# An antibody Fv against the helical face of SirA

The Fv covered a mostly helical surface of SirA, the sporulation inhibitor of replication protein from Sinobaca, where a hydrophobic patch lay beside charged and polar side chains. All structures here, and all verdicts on whether a swap helped, hurt or preserved binding, came from computation rather than experiment.

Target, possibly a single domain of the protein: MEDVKMIEEEHLQTADRYLLTELLVNTMEQDRSFFLEKTMKLGHFYQELFDVLILRIKQDLHDIKLSLKQQDIRLARSDEAYPGFIVYDIYCCGRHERLHLLKLNMKKRISELLRYYLLDDTSFFDIYYAFK

Starting Fv: VH: QVQLQQSGPGLVKPSQTLSLTCAISGDSITSTNVLWNWIRQSPSRGLEWLGRILYQNTWINDYALSVKSRITINPDTSKNQFSLQLNSVTPEDTAVYYCARLYRSFTSQEIIWGQGTLVTVSS VL: DIQMTQSPSSLSASVGDRVTITCRASQTIELNLAWYQQKPGKAPKLLIYAARVLQSGVPSRFSGSGSGTDFTLTISSLQPEDFATYYCQQSYEGYTFGQGTKVEIK

A model of the two together, with the target as the first chain:
Amino acid sequence: MEDVKMIEEEHLQTADRYLLTELLVNTMEQDRSFFLEKTMKLGHFYQELFDVLILRIKQDLHDIKLSLKQQDIRLARSDEAYPGFIVYDIYCCGRHERLHLLKLNMKKRISELLRYYLLDDTSFFDIYYAFK
Amino acid sequence: QVQLQQSGPGLVKPSQTLSLTCAISGDSITSTNVLWNWIRQSPSRGLEWLGRILYQNTWINDYALSVKSRITINPDTSKNQFSLQLNSVTPEDTAVYYCARLYRSFTSQEIIWGQGTLVTVSS
Amino acid sequence: DIQMTQSPSSLSASVGDRVTITCRASQTIELNLAWYQQKPGKAPKLLIYAARVLQSGVPSRFSGSGSGTDFTLTISSLQPEDFATYYCQQSYEGYTFGQGTKVEIK
């Protein structure tokens, strides 16, 4: 019954945290360019603040990458396209799981993660990783 | 007010293991946004980061390449402490060893140092 | 490993002087740069993180600039308590300190 008992929750949480943190960084880097629009009076200053925030998030992303290595977790985004979904393959401990993640749900979750970095609001961890 | 108290022997013979402990008061070793570091300083090598651990859903460690084959840093959650073990020491490992708590958030960074321990590696 | 090279290794200055210390990384570290001050017999004190952000309680005469590979610490008007050794430190991948810059009274 090996298809029933797959990857351990601890490993799945590490993978989930990596995917969300990477998506957050990529989203913020894309959004960063809009601070230079001509209609934004303090755009250069906002871009500087955004850069410091991105830096802090990237520090965690680096640590999460180290955790993936230490736990021997490999992640790959699938070439397969499902409209409205992000598809990932997770490999760990000789096991494999494929995840289809709804993009709208991921957008909600990265917004909640951003509140942690911006406001020191730890509720993200209480909601998604509460079990210790 | 967080304080770090170091303990361990100040004299170690070559080829033996250097072992130090850092006791934490005023904070938890599993606190979010906190990294628990070991750093050493000698006249010949200056400041040298050795490694760190942090708790982020699981324990994460990162070690300097120069010592990676010889170093272990372990948490002890029941005692609220973390330790340094450096195997196979040579006189080049003679230094003042510091444990350090690094807190980081978007709006602030703070570092708190232990008192320092001079460790001499000599026969 | 990312190498951090400071210049100069030492300098002599008078109270009131403008002091500039540079730090160069062997590869881009983006904004992952901190500056520390150390006085004899004491642990290093954090002055600046994220290359440019002044630590709370640090006087405004200290400032940091740069990104990528080239970084600068500036003391706009040197005070008697600023005679110390200054270190840069990268945090992009692992941690690496520069060799230090000793600021001495002239």

Numbering runs sequentially along each chain, not by an antibody scheme. Fv residues are marked heavy or light, and all others belong to SirA. Each variant was compared with its parent, the best design up to that point.

## Heavy Asn61→Leu and Arg104→Asn

Swapping heavy Asn61→Leu and Arg104→Asn made predicted binding far weaker, with no reliable pose. In the parent, heavy Asn61 hydrogen-bonded to Gln70 through its backbone. Heavy Arg104, in CDR-H3, formed a salt bridge with Asp63, lay against Gln59 and the like-charged Arg56, and made a backbone hydrogen bond to Arg56. Asparagine lacks arginine's reach and charge, a plausible cause of the drop.

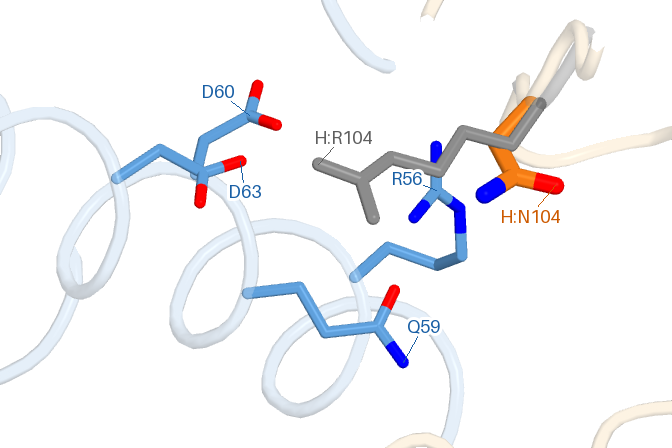
Heavy Arg104→Asn near Arg56, Gln59, Asp60 and Asp63, with the old side chain gray, the new one orange and target residues blue. Dashes in these pictures mark polar contacts in a single prediction; the discussion ignores those that don't recur across predictions.

## Light Leu31→Arg, Asn32→Asp and Ser91→Thr

Predicted affinity decreased sharply with light Leu31→Arg, Asn32→Asp and Ser91→Thr, and the complex could not be modelled with confidence. Light Leu31 had rested on Asp51 and Leu55, while the other two only grazed the target. Placing charges beside hydrophobic Leu55 may have been costly.

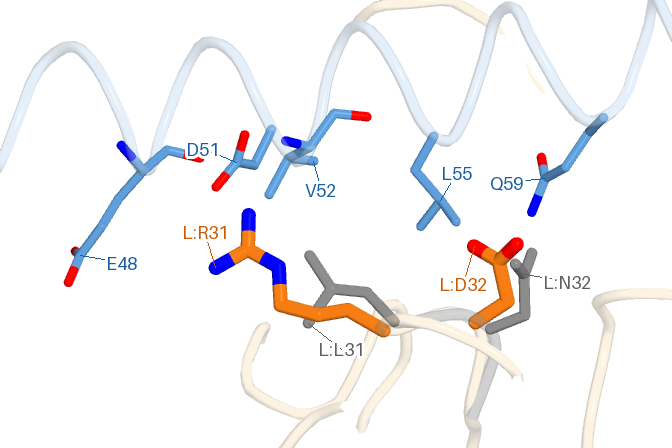
Light Leu31→Arg and Asn32→Asp, overlaid on the parent's pose, near Asp51, Leu55 and Gln59.

## Heavy Ile60→Tyr and light Glu30→Trp

Heavy Ile60→Tyr with light Glu30→Trp gave much weaker predicted binding and an uncertain placement. Heavy Ile60 had fitted against Asp63 and Ser67, where a ring might be too bulky. Light Glu30 had made a salt bridge with Lys58, which tryptophan cannot form.

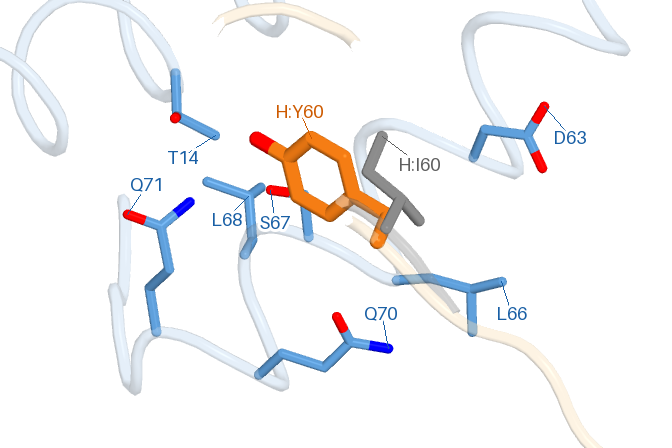
Heavy Ile60→Tyr, overlaid on the parent's pose, near Asp63, Leu66 and Ser67.

## Heavy Tyr55→Phe, Arg104→Gly and Ser105→Asn

A large decrease in predicted affinity followed heavy Tyr55→Phe, Arg104→Gly and Ser105→Asn, and no dependable pose emerged. Heavy Tyr55 had made no lasting contact, and heavy Ser105 only brushed Arg56 and Asp120. Suspicion therefore fell on the glycine, which removed a well-engaged side chain and probably loosened the loop.

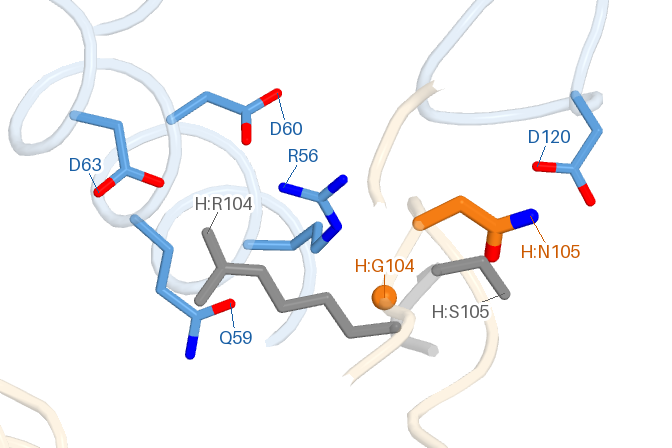
Heavy Arg104→Gly and Ser105→Asn, overlaid on the parent's pose, near Arg56, Asp63 and Asp120.

## Heavy Thr58→Asp and Phe106→Tyr, light Ser91→Ala

With heavy Thr58→Asp, heavy Phe106→Tyr and light Ser91→Ala, predicted binding was far weaker and the pose doubtful. Heavy Thr58 had hydrogen-bonded to Glu10, which could repel an aspartate. Heavy Phe106 had sat among Val52, Leu53 and Leu118, poor partners for a tyrosine hydroxyl. Light Ser91 had only skimmed Gln59.

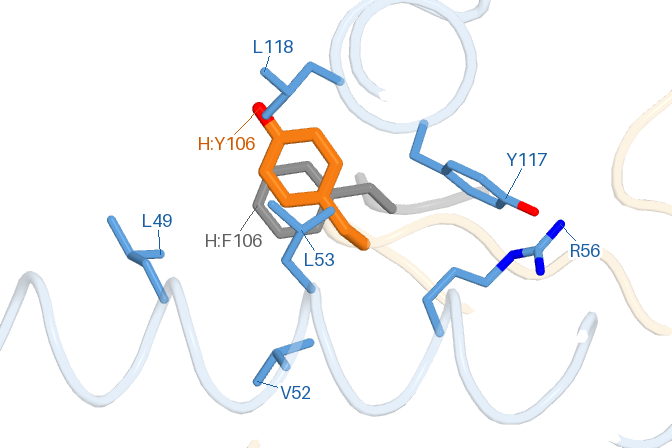
Heavy Phe106→Tyr beside Leu49, Val52, Leu53 and Leu118.

## Heavy Gln56→Lys and Arg104→Gln, light Tyr92→Leu

Combining heavy Gln56→Lys, heavy Arg104→Gln and light Tyr92→Leu decreased predicted affinity greatly and left no credible pose. Heavy Gln56 had been marginal near Asp60, Asp63 and Ile64, as had light Tyr92 at His62. The likelier cause was the loss of heavy Arg104, whose length and charge glutamine cannot match.

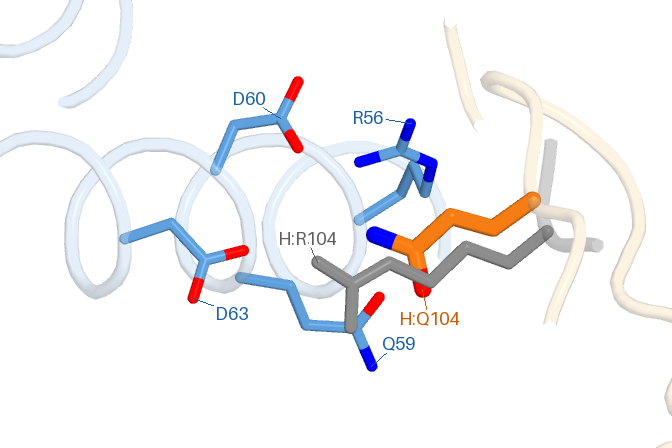
Heavy Arg104→Gln, overlaid on the parent's pose, near Arg56, Gln59 and Asp63.

## Heavy Trp59→Lys and light Leu31→Asn

Predicted binding became much weaker after heavy Trp59→Lys and light Leu31→Asn, again without a trustworthy pose. Heavy Trp59 had scarcely reached Gln70, though it may have supported CDR-H2. A polar amide at light 31 would be a poor substitute for leucine against Leu55.

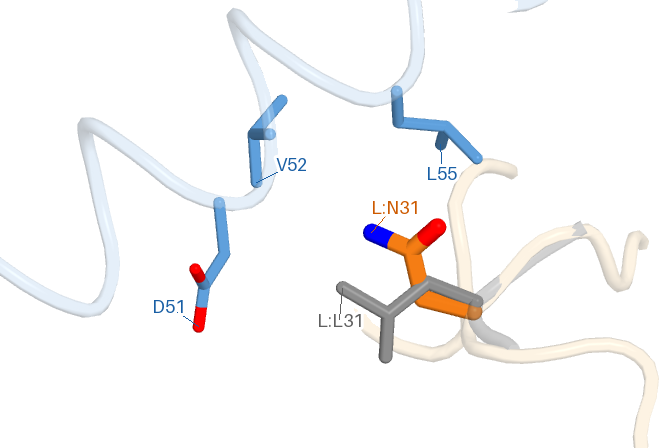
Light Leu31→Asn, overlaid on the parent's pose, near Asp51, Val52 and Leu55.

## Heavy Ile60→Pro, Asn61→Ile and Phe106→Leu

Heavy Ile60→Pro, Asn61→Ile and Phe106→Leu together decreased predicted affinity. The proline kept contact with Asp63 but not Ser67, which gained a hydrogen bond from heavy Thr58. The isoleucine preserved the backbone bond to Gln70. The leucine still met Val52, Leu53 and Leu118, but heavy Arg104 lost its backbone bond to Arg56, perhaps because the smaller side chain seated CDR-H3 differently.

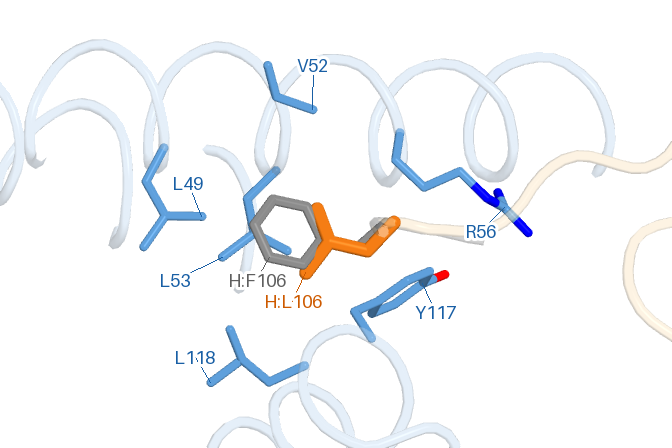
Heavy Phe106→Leu beside Val52, Leu53, Arg56 and Leu118.

## Heavy Asn61→Phe and light Val53→Ile

Heavy Asn61→Phe and light Val53→Ile made predicted binding stronger, and this variant became the parent. Heavy 61 kept its backbone bond to Gln70. Where light Val53 in CDR-L2 had hardly reached Val52, the longer isoleucine settled against it. That added hydrophobic contact could explain the gain, though neither swap was tested alone.

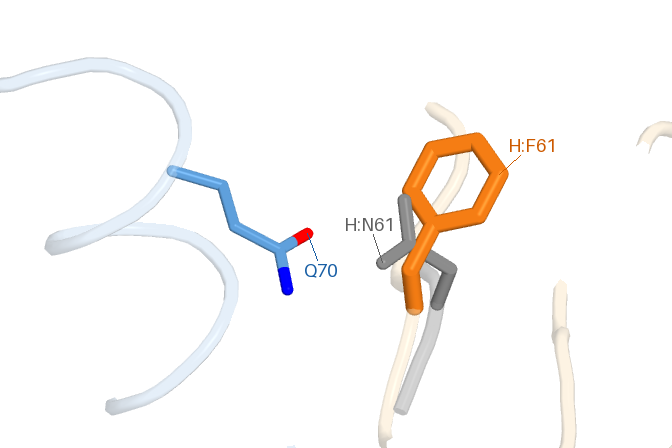
Heavy Asn61→Phe beside Gln70.

## Heavy Thr32→Ser, Phe61→Asn and Ser105→Lys

Predicted affinity was essentially unchanged by heavy Thr32→Ser, Phe61→Asn and Ser105→Lys, so the parent was kept. The lysine gained a salt bridge with Asp120, and the bond to Gln70 persisted. However, the serine gave up threonine's contact with Thr122, and light Arg52 lost the salt bridge it had made with Glu48 in this parent. Gains and losses may have cancelled.

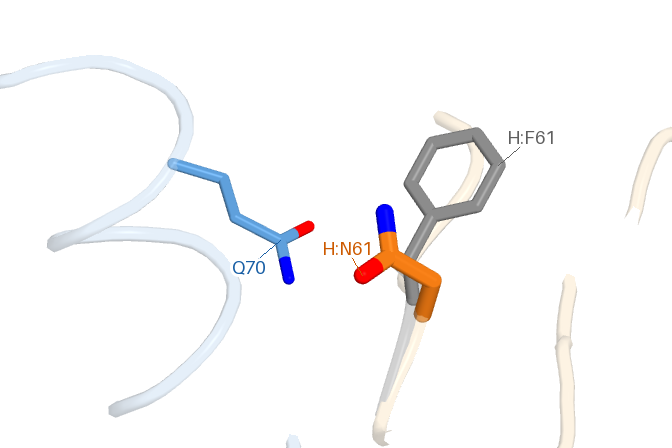
Heavy Phe61→Asn beside Gln70.

## Heavy Phe106→Leu and light Asn32→Tyr

Pairing heavy Phe106→Leu with light Asn32→Tyr weakened predicted binding. The tyrosine kept contact with Leu55, hydrogen-bonded to its backbone and reached Gln59. But the leucine missed Leu49, which phenylalanine touched in this parent, and the light Arg52 bridge to Glu48 disappeared. As in the earlier leucine variant, heavy Arg104 lost its backbone bond to Arg56, suggesting that the ring helped position the loop.

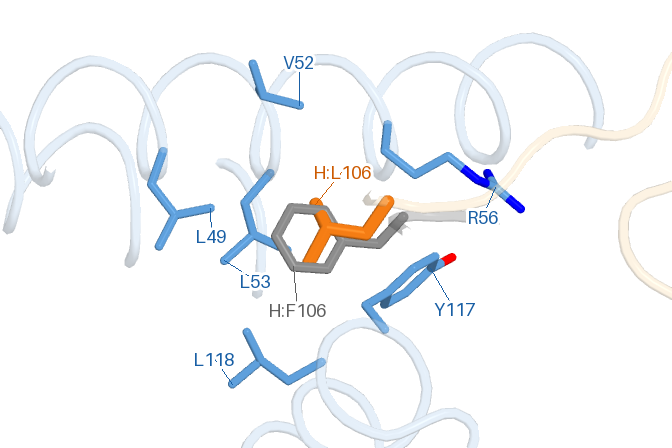
Heavy Phe106→Leu beside Leu49, Val52, Leu53 and Leu118.

## Heavy Ser105→Lys and Thr107→Leu

Predicted affinity increased with heavy Ser105→Lys and Thr107→Leu, and both were carried forward. Serine had only brushed Arg56 and Asp120, whereas the long, positive lysine lay against Asp120 and formed a salt bridge with it. The leucine lightly touched Val52, where threonine had no stable contact. The bridge probably helped, although it had brought no net gain alongside different swaps.

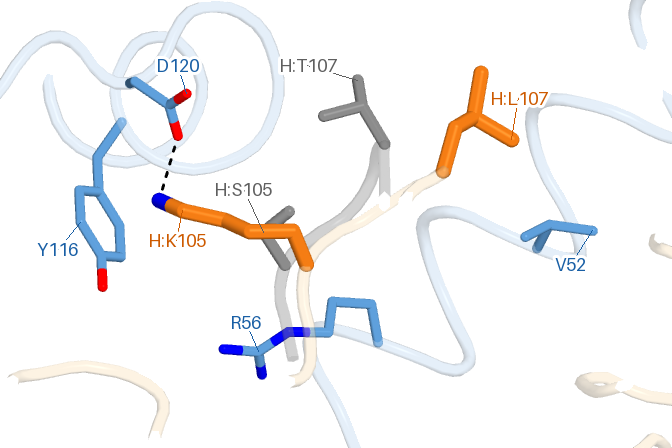
Heavy Ser105→Lys and Thr107→Leu near Val52, Arg56, Tyr116 and Asp120.

## Heavy Lys105→Ser and light Glu30→Asp

Heavy Lys105→Ser and light Glu30→Asp led to weaker predicted binding. The serine gave up the salt bridge with Asp120. The aspartate, despite keeping the charge, was apparently too short to reach Lys58. A new hydrogen bond from light Asn32 to Gln59 did not seem to compensate.

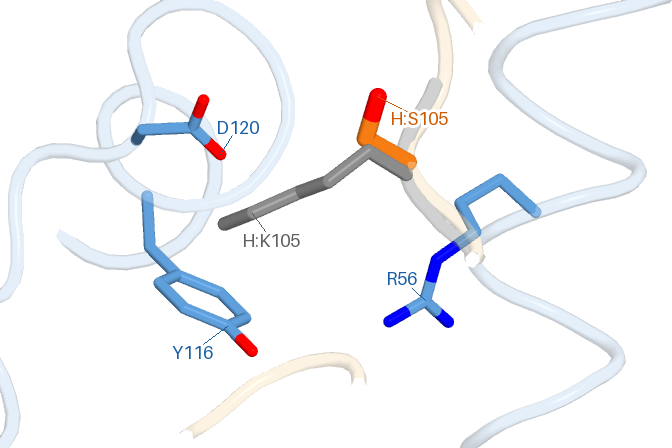
Heavy Lys105→Ser near Arg56, Tyr116 and Asp120.

## Heavy Arg104→Lys and light Leu31→Pro

After heavy Arg104→Lys and light Leu31→Pro, predicted affinity decreased steeply and no convincing pose remained. In this parent, heavy Arg104 bridged both Asp60 and Asp63, and light Leu31 rested on Asp51. Lysine retains the charge but lacks arginine's broad, flat guanidinium group, while proline could have distorted CDR-L1. Either might have been responsible.

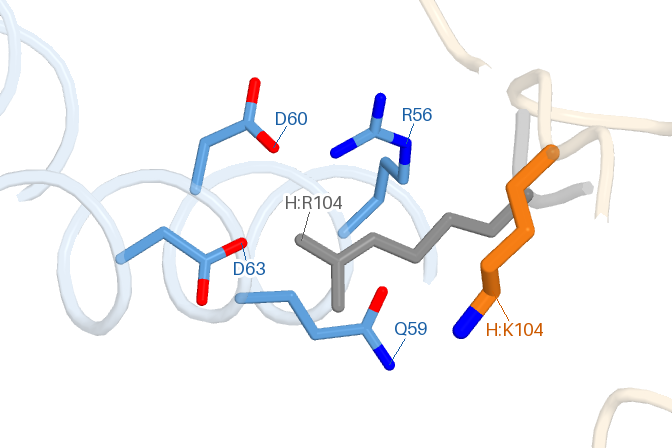
Heavy Arg104→Lys near Arg56, Gln59, Asp60 and Asp63.

## Heavy Thr32→Ser, Leu35→Asp and Ile111→Val

Stronger predicted binding came with heavy Thr32→Ser, Leu35→Asp and Ile111→Val, and all three were kept. None of these positions held a persistent target contact in parent or variant. Elsewhere, light Asn32 gained a hydrogen bond to Gln59, while heavy Arg104 lost its bridges to Asp60 and Asp63. The contacts did not explain the gain.

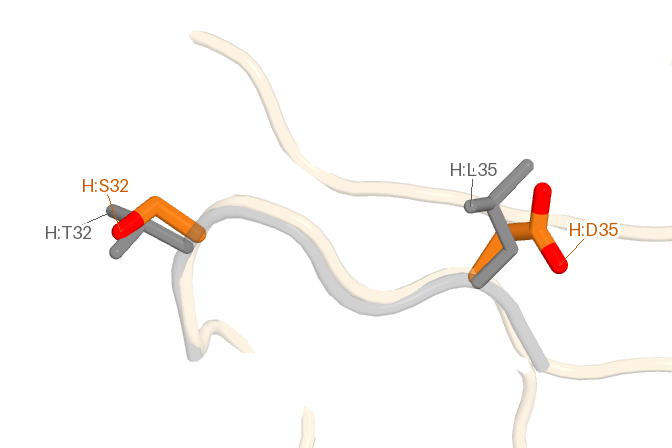
Heavy Thr32→Ser and Leu35→Asp, with no target residue near enough to draw.

## The resulting design

That variant was the best overall, with a confidently modelled interface and far stronger predicted binding than the start. It carried heavy Thr32→Ser, Leu35→Asp, Asn61→Phe, Ser105→Lys, Thr107→Leu and Ile111→Val, plus light Val53→Ile.

Final Fv: VH: QVQLQQSGPGLVKPSQTLSLTCAISGDSITSSNVDWNWIRQSPSRGLEWLGRILYQNTWIFDYALSVKSRITINPDTSKNQFSLQLNSVTPEDTAVYYCARLYRKFLSQEVIWGQGTLVTVSS VL: DIQMTQSPSSLSASVGDRVTITCRASQTIELNLAWYQQKPGKAPKLLIYAARILQSGVPSRFSGSGSGTDFTLTISSLQPEDFATYYCQQSYEGYTFGQGTKVEIK

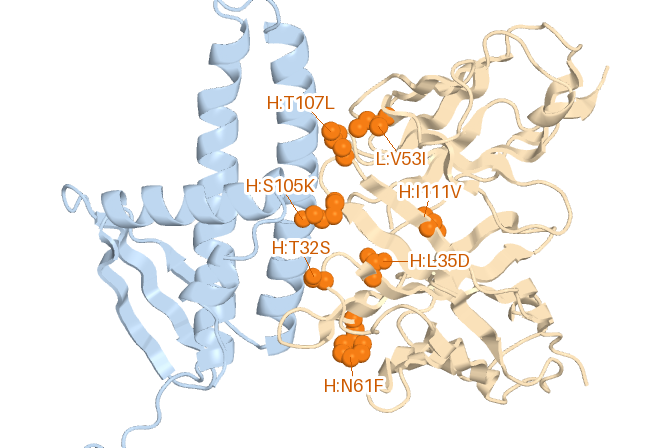
The whole final complex, with the target pale blue, the binder pale orange and side chains that differ from the start as orange spheres.

## What SirA wants from a binder

Because swaps always came in groups, these preferences are inferences. The predictions favored hydrophobic side chains over the patch formed by Leu49, Val52, Leu53, Leu55 and Leu118: phenylalanine at heavy 106, isoleucine at light 53 against Val52, and leucine at light 31 against Leu55. Around it they favored long, complementary charges, with lysine at heavy 105 for Asp120 and glutamate at light 30 for Lys58.

Arginine was preferred at heavy 104, where every variant replacing it had far weaker predicted binding. Its salt bridges were absent from the best design, so its fit against Gln59 and its backbone bond to Arg56 may have mattered more than charge pairing.

Heavy Ile60 was best left against Asp63, Leu66 and Ser67, while heavy 61 bonded to Gln70 through its backbone and tolerated asparagine or phenylalanine. Heavy Asn33 (hydrogen bonds to Arg56 and Tyr116), heavy Arg52 (a salt bridge with Asp63), heavy Leu54 (against Asp63) and heavy Asp62 (against Leu66) held throughout from start to finish as partners in both the starting and final models, but were never varied.

The predictions argued against leucine or tyrosine at heavy 106, tyrosine or proline at heavy 60, polar residues or proline at light 31, and a shorter or uncharged side chain at light 30.